# Antibody Fv design against ComFB

The starting antibody covered a largely helical face of ComFB, a late competence development protein from Thermotogota, where a patch of leucine, valine and isoleucine side chains is bordered by charged ones.

Target sequence: MNKGDSPFLFENIMELVVDEVIEDLLKVPTLQVCRCDRCYIDIKALALNRLPPKYVVTERGEIFAKLGTFRNQVRVDVLKAVIEAIEIVRQRPSHSALSPVFKKE

Starting Fv: VH: EVQLVESGGGLVQPGGSLRLSCAASGLTISNDFMSWVRQAPGKGLEWVSVFLIPSFINNADSVKGRFTISRDNSKNTLYLQMNSLRAEDTAVYYCARDPLDDDSGVWGQGTTVTVSS VL: DIQMTQSPSSLSASVGDRVTITCRASQSSLSFFNWYQQKPGKAPKLLIYAASSLQSGVPSRFSGSGSGTDFTLTISSLQPEDFAIYYCQEWDFSRLVSTFGPGTKVDIK

The two are predicted to dock like this:
């Protein structure tokens, strides 16, 4: 969107926390789950469906302050939801099992 | 009553193997963070291994490649398979439920492993 | 990788004293922090989880605080049963590892 004239953002900040947690957990070297873009989106969708959305309207400069407070409040719930989602996707990926990506890079 | 009871410790020669068991009662250990923690005589606590789910396990660098954590949900039991044992593995081994956001942290009484020739 | 530090390594205190024990933890985006008490011949006992949450059955004279790298256990009025060794623990879930501090022995003065 090139409608960047608005000083405000409309965000589901639960999505941002979920992304942070998925990215951190996928760094764990012993974690055997596919890291392709499809599996990432599947993990994210499964986790978000177990969590309440948190829509906010905020100024562009304030998003990280709101995120920091919110992250602390929900971090365990998000961790649990993402771990469960990872196990589901590990066992039953939506894509073909021909070439799983266990490590990006 | 909530209990974790370790067993399987004993005297073993260097290079030998042991399997520790941690039987849980009064709680179900599936989807909980379960750890083995050891304490060498006169020393502090050292984390050894963790199991949450099959895709989410890890071992401390000092035991990686030699120890394997596993869980049998039907028996509500956590295991630690210890291979290629060394003298520095001599310790009391505790099974523990790791707390995150609740007050259900529980430790067993420990089982002693002695690695000596 | 980074060794967790804990200070002091030992202290002597009188009943009624305020005691403070400090740990320095890693800078991890996904970390959790606990405090334990251990008496001779016994398993460790959880006092504080999630940096500041009091375990059920633990007296309210125990409190935890801190964030980032510096975490503190406080005993507001030391009691005779509080003479023990205290350990901090960090979980770093971005690496799925845990580390204990080296311990602080609290002795009667």

All structures and binding outcomes here are predictions, with no measured affinities behind them. Numbering is sequential along each chain. Antibody residues are marked heavy-chain or light-chain, and unmarked residues are the target's. The baseline is the best design at each point.

1. Light-chain L30R replaced a CDR-L1 leucine that lay against V21, D24 and L25. The mutant ranked worse than the starting design. No reliable bound structure emerged, but a charged arginine probably suited the greasy V21 and L25 poorly, even with D24 nearby.

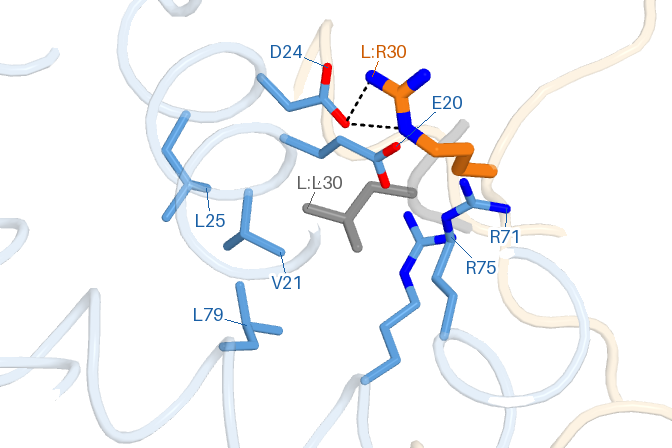
Light-chain L30R near V21, D24 and L25, with the old side chain in gray, the new one in orange and target residues in blue. Here and below, any dashes link polar atoms that lie close in one sampled model; only those that persist from model to model count as bonds in the text.

2. Light-chain F32Y/F93M changed two rings, the first resting on R75, V76 and L79 from CDR-L1, the second on L79 from CDR-L3. Predicted affinity decreased. The complex could not be modelled with confidence, and neither change could be blamed individually.

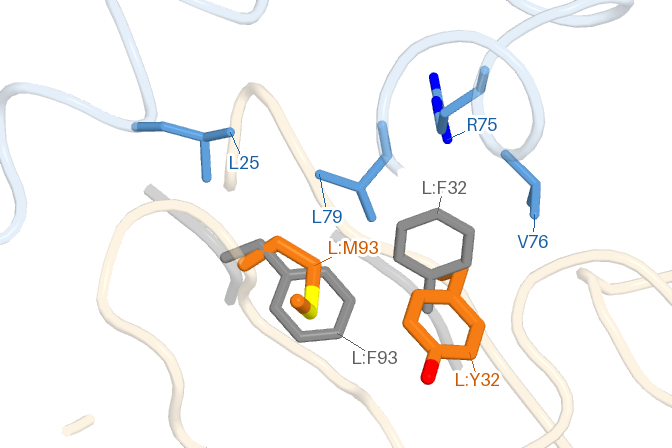
Light-chain F32Y/F93M with L25, R75, V76 and L79.

3. Light-chain W91M exchanged a CDR-L3 tryptophan that had no consistent contact with the target. Predicted binding was improved, and the mutant became the baseline. Methionine made no lasting contact either, so the contacts did not explain the gain. A smaller, flexible side chain may have let neighbouring loop residues settle better.

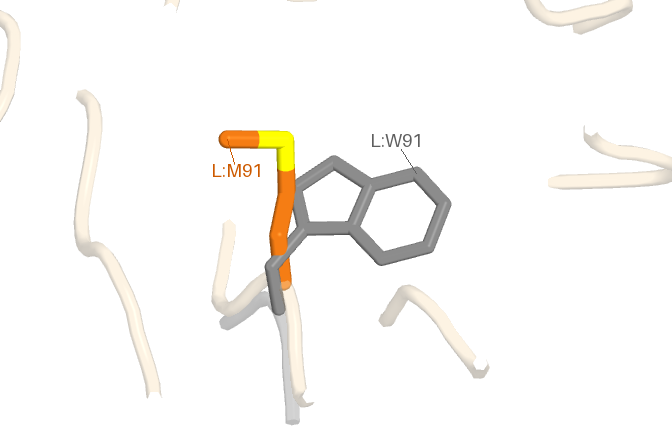
Light-chain W91M, with no target residue close enough to draw.

4. Light-chain S31T added a methyl group to a CDR-L1 residue that shared a backbone hydrogen bond with R75. Predicted binding was essentially unchanged, and serine was kept. Threonine made the same bond, which probably depended little on the side chain.

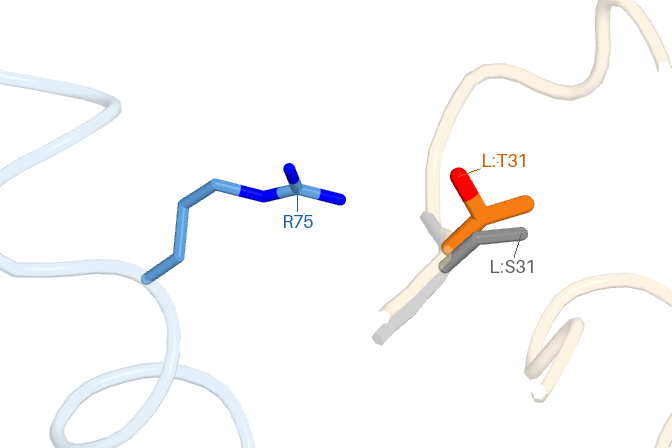
Light-chain S31T beside R75.

5. Light-chain F93I put a branched aliphatic side chain in place of the ring on L79. This mutant ranked worse. Isoleucine still reached L79, but losses elsewhere included the salt bridge from heavy-chain D101 to K80 and the contact of light-chain L30 with V21. The ring's shape may have helped seat the whole Fv.

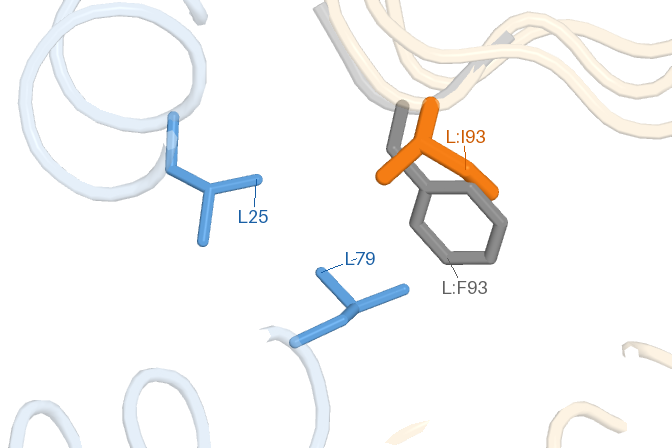
Light-chain F93I with L25 and L79.

6. Heavy-chain F56Y added a hydroxyl to the CDR-H2 ring lying among L25, V28, L31 and I83. Predicted affinity was lower than the baseline's. Tyrosine held on to L25 and L31 but lost V28 and I83, suggesting that its polar tip fitted this nonpolar cluster badly.

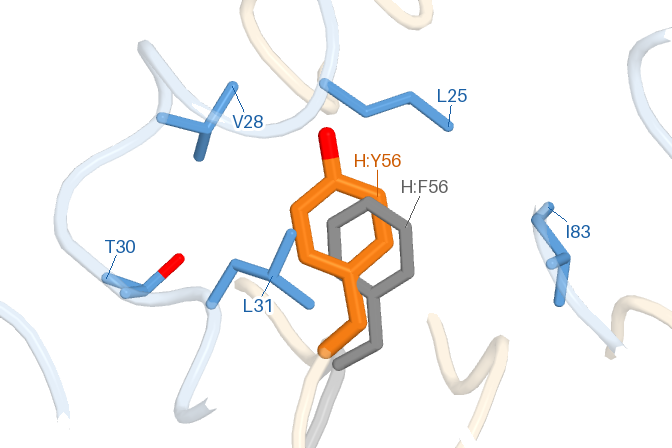
Heavy-chain F56Y among L25, V28, L31 and I83.

7. Light-chain L30K substituted lysine for the leucine covering V21, D24 and L25. Predicted binding was greatly reduced. Lysine formed a salt bridge with D24 but left V21 and L25, while light-chain S29 and S94 lost D24 and light-chain L96 lost V28. As with arginine, a positive charge was apparently no substitute for hydrophobic packing.

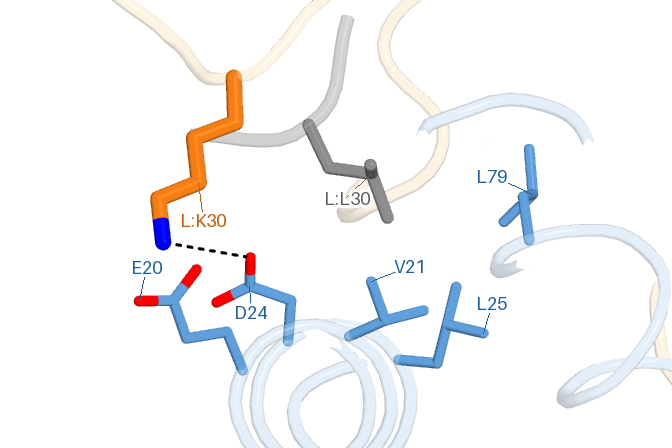
Light-chain L30K near V21, D24 and L25.

8. Light-chain S29F placed a ring where a CDR-L1 serine had hydrogen-bonded to D24. Predicted affinity increased, and the change was carried forward. Phenylalanine gave up that bond but lay against E20, V21, R71 and R75, with a backbone hydrogen bond to R75. Burying the valine and the carbon stems of these charged residues probably outweighed both the lost bond and a new like-charge approach of heavy-chain D101 to D77.

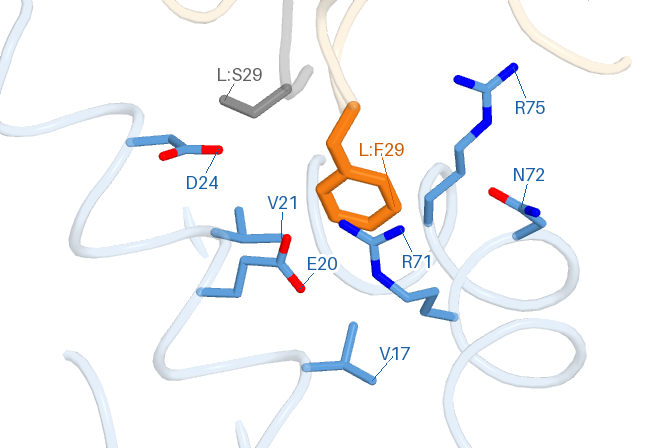
Light-chain S29F with E20, V21, D24, R71 and R75.

9. Heavy-chain F56V shrank the side chain that, in the new baseline, touched L25, V28 and L31. The mutant ranked about level and was not adopted. Valine met L31, I83 and I86, and heavy-chain S55 gained a backbone hydrogen bond to E87, but light-chain L30 slipped off D24 and L25. Gains and losses seemed to cancel.

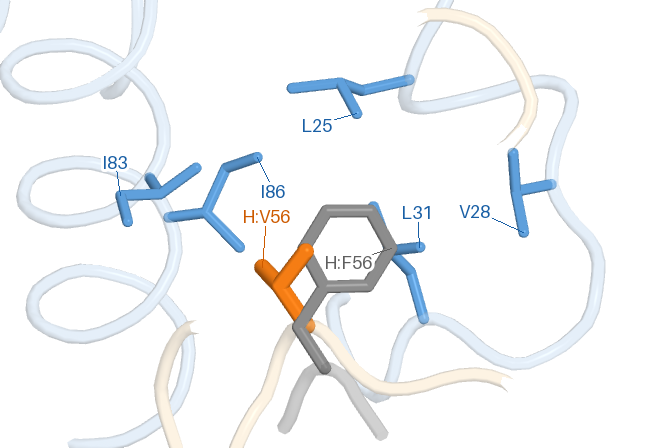
Heavy-chain F56V among L25, V28, L31, I83 and I86.

10. Heavy-chain F56V/light-chain V97I again removed the ring from L25, V28 and L31, and enlarged a CDR-L3 residue with no stable target contact. Predicted affinity stayed about the same, so the baseline stood. Heavy-chain V56 packed as before, and light-chain I97 did not engage the target, apparently adding nothing.

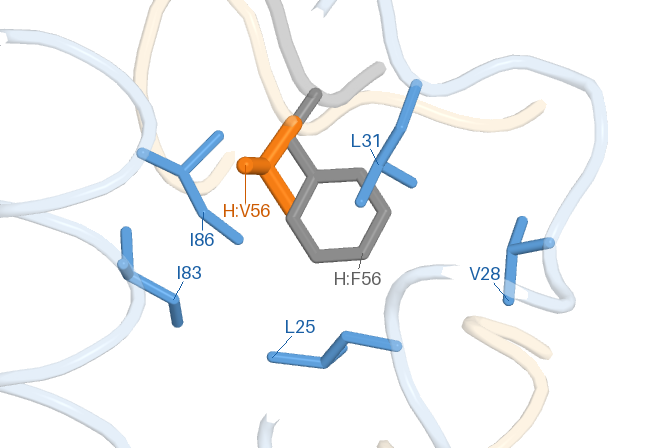
The heavy-chain F56V change of this pair, near L31, I83 and I86.

11. Heavy-chain I53V/F56V paired the same ring removal with trimming a CDR-H2 isoleucine that rested on I83. The mutant ranked better, and both changes entered the baseline. Heavy-chain V53 touched I83 and E87, heavy-chain V56 again met L31, I83 and I86, and heavy-chain F33 gained L79. Since heavy-chain F56V alone had been neutral, heavy-chain I53V appeared to make the difference, at least in this pairing. Two compact side chains may have let the loop fit the helix more closely.

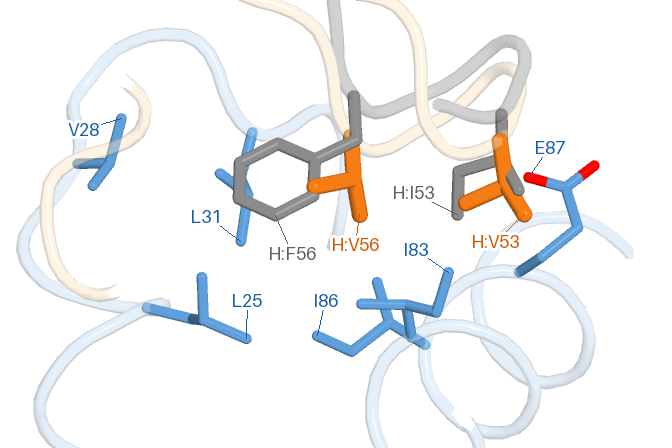
Heavy-chain I53V/F56V with L31, I83, I86 and E87.

12. Heavy-chain P54L/S55G altered a CDR-H2 proline lying on E87 and a serine that touched R90 and hydrogen-bonded to Q32 and E87. Predicted affinity was far lower. Leucine reached E84 and E87, but glycine only grazed E87 and R90, and heavy-chain V53 lost I83 and E87. Lost hydrogen bonds and a floppier loop were plausible causes, though the two changes were not separated.

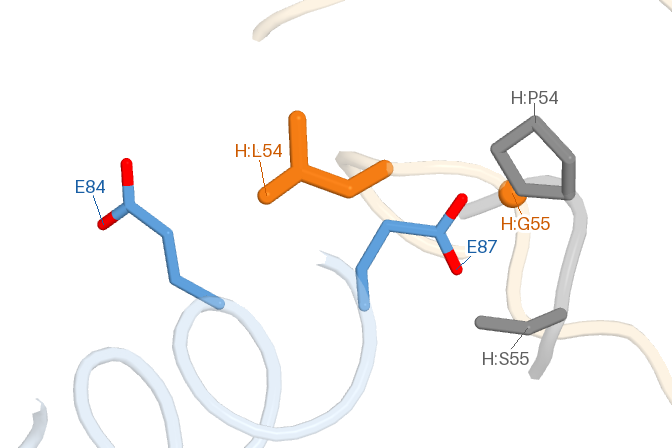
Heavy-chain P54L/S55G near E84 and E87, with the old binder laid onto the new pose.

13. Heavy-chain S55D/light-chain F29D put acids in place of that same serine and of the ring now covering V17, E20, V21, R71 and R75. Predicted affinity decreased sharply. Heavy-chain D55 formed a salt bridge with R90 but sat near E87, while light-chain D29 paired with K27 but sat near D24. Repulsion, lost hydrogen bonds and lost ring packing could each have contributed.

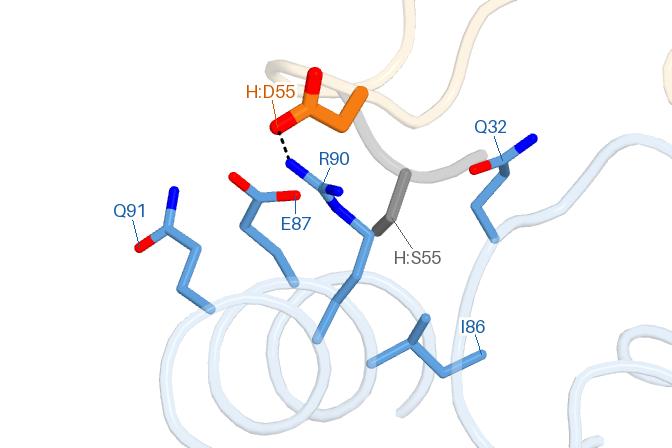
The heavy-chain S55D change of this pair, with Q32, E87 and R90.

14. Heavy-chain V53H introduced a larger, polar ring where valine met I83 and E87. Predicted binding was reduced. Histidine kept both contacts and added a hydrogen bond to E84, so the contacts alone gave no explanation. Stripping water from the ring may have cost more than the bond returned.

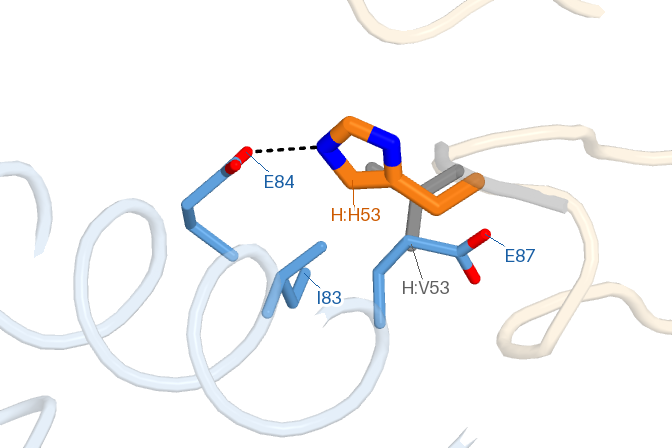
Heavy-chain V53H beside I83, E84 and E87.

15. Light-chain F32Y, this time alone, added a hydroxyl to the ring on R75 and V76. It ranked worse than the baseline. Tyrosine kept both partners, although heavy-chain V56 lost I83. The cause was unclear, but a hydroxyl near the hydrophobic patch may have been unfavorable, which would also fit mutant 2.

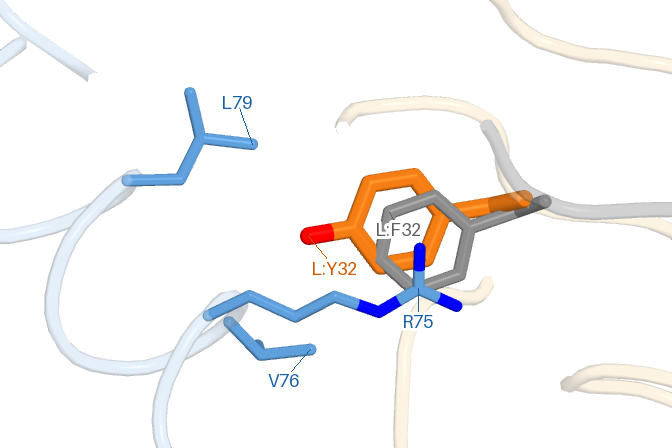
Light-chain F32Y with R75, V76 and L79.

The best design was mutant 11, carrying heavy-chain I53V/F56V and light-chain S29F/W91M. It ranked far better than the start, and its interface was predicted with confidence.

Final Fv: VH: EVQLVESGGGLVQPGGSLRLSCAASGLTISNDFMSWVRQAPGKGLEWVSVFLVPSVINNADSVKGRFTISRDNSKNTLYLQMNSLRAEDTAVYYCARDPLDDDSGVWGQGTTVTVSS VL: DIQMTQSPSSLSASVGDRVTITCRASQSFLSFFNWYQQKPGKAPKLLIYAASSLQSGVPSRFSGSGSGTDFTLTISSLQPEDFAIYYCQEMDFSRLVSTFGPGTKVDIK

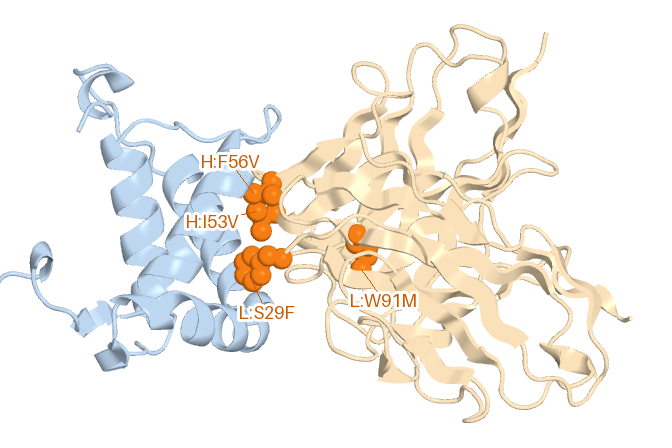
The final complex, with the target in pale blue, the binder in pale orange and side chains that differ from the start as orange spheres.

Overall, the predictions favored well-fitted nonpolar side chains on this face of ComFB. They favored light-chain F29 across V17, E20, V21, R71 and R75, light-chain L30 on V21, light-chain F32 on R75 and V76, and light-chain F93 on L79. Light-chain M91 was preferred to tryptophan despite lacking steady contact. Around I83, they favored compact heavy-chain V53 and V56 together, with heavy-chain P54 and S55 retained and the serine hydrogen-bonding to Q32 and E87. They disfavored hydroxyls on the rings at light-chain 32 and heavy-chain 56, histidine at heavy-chain 53, and charges in place of interface residues, which lowered predicted affinity even where new salt bridges formed.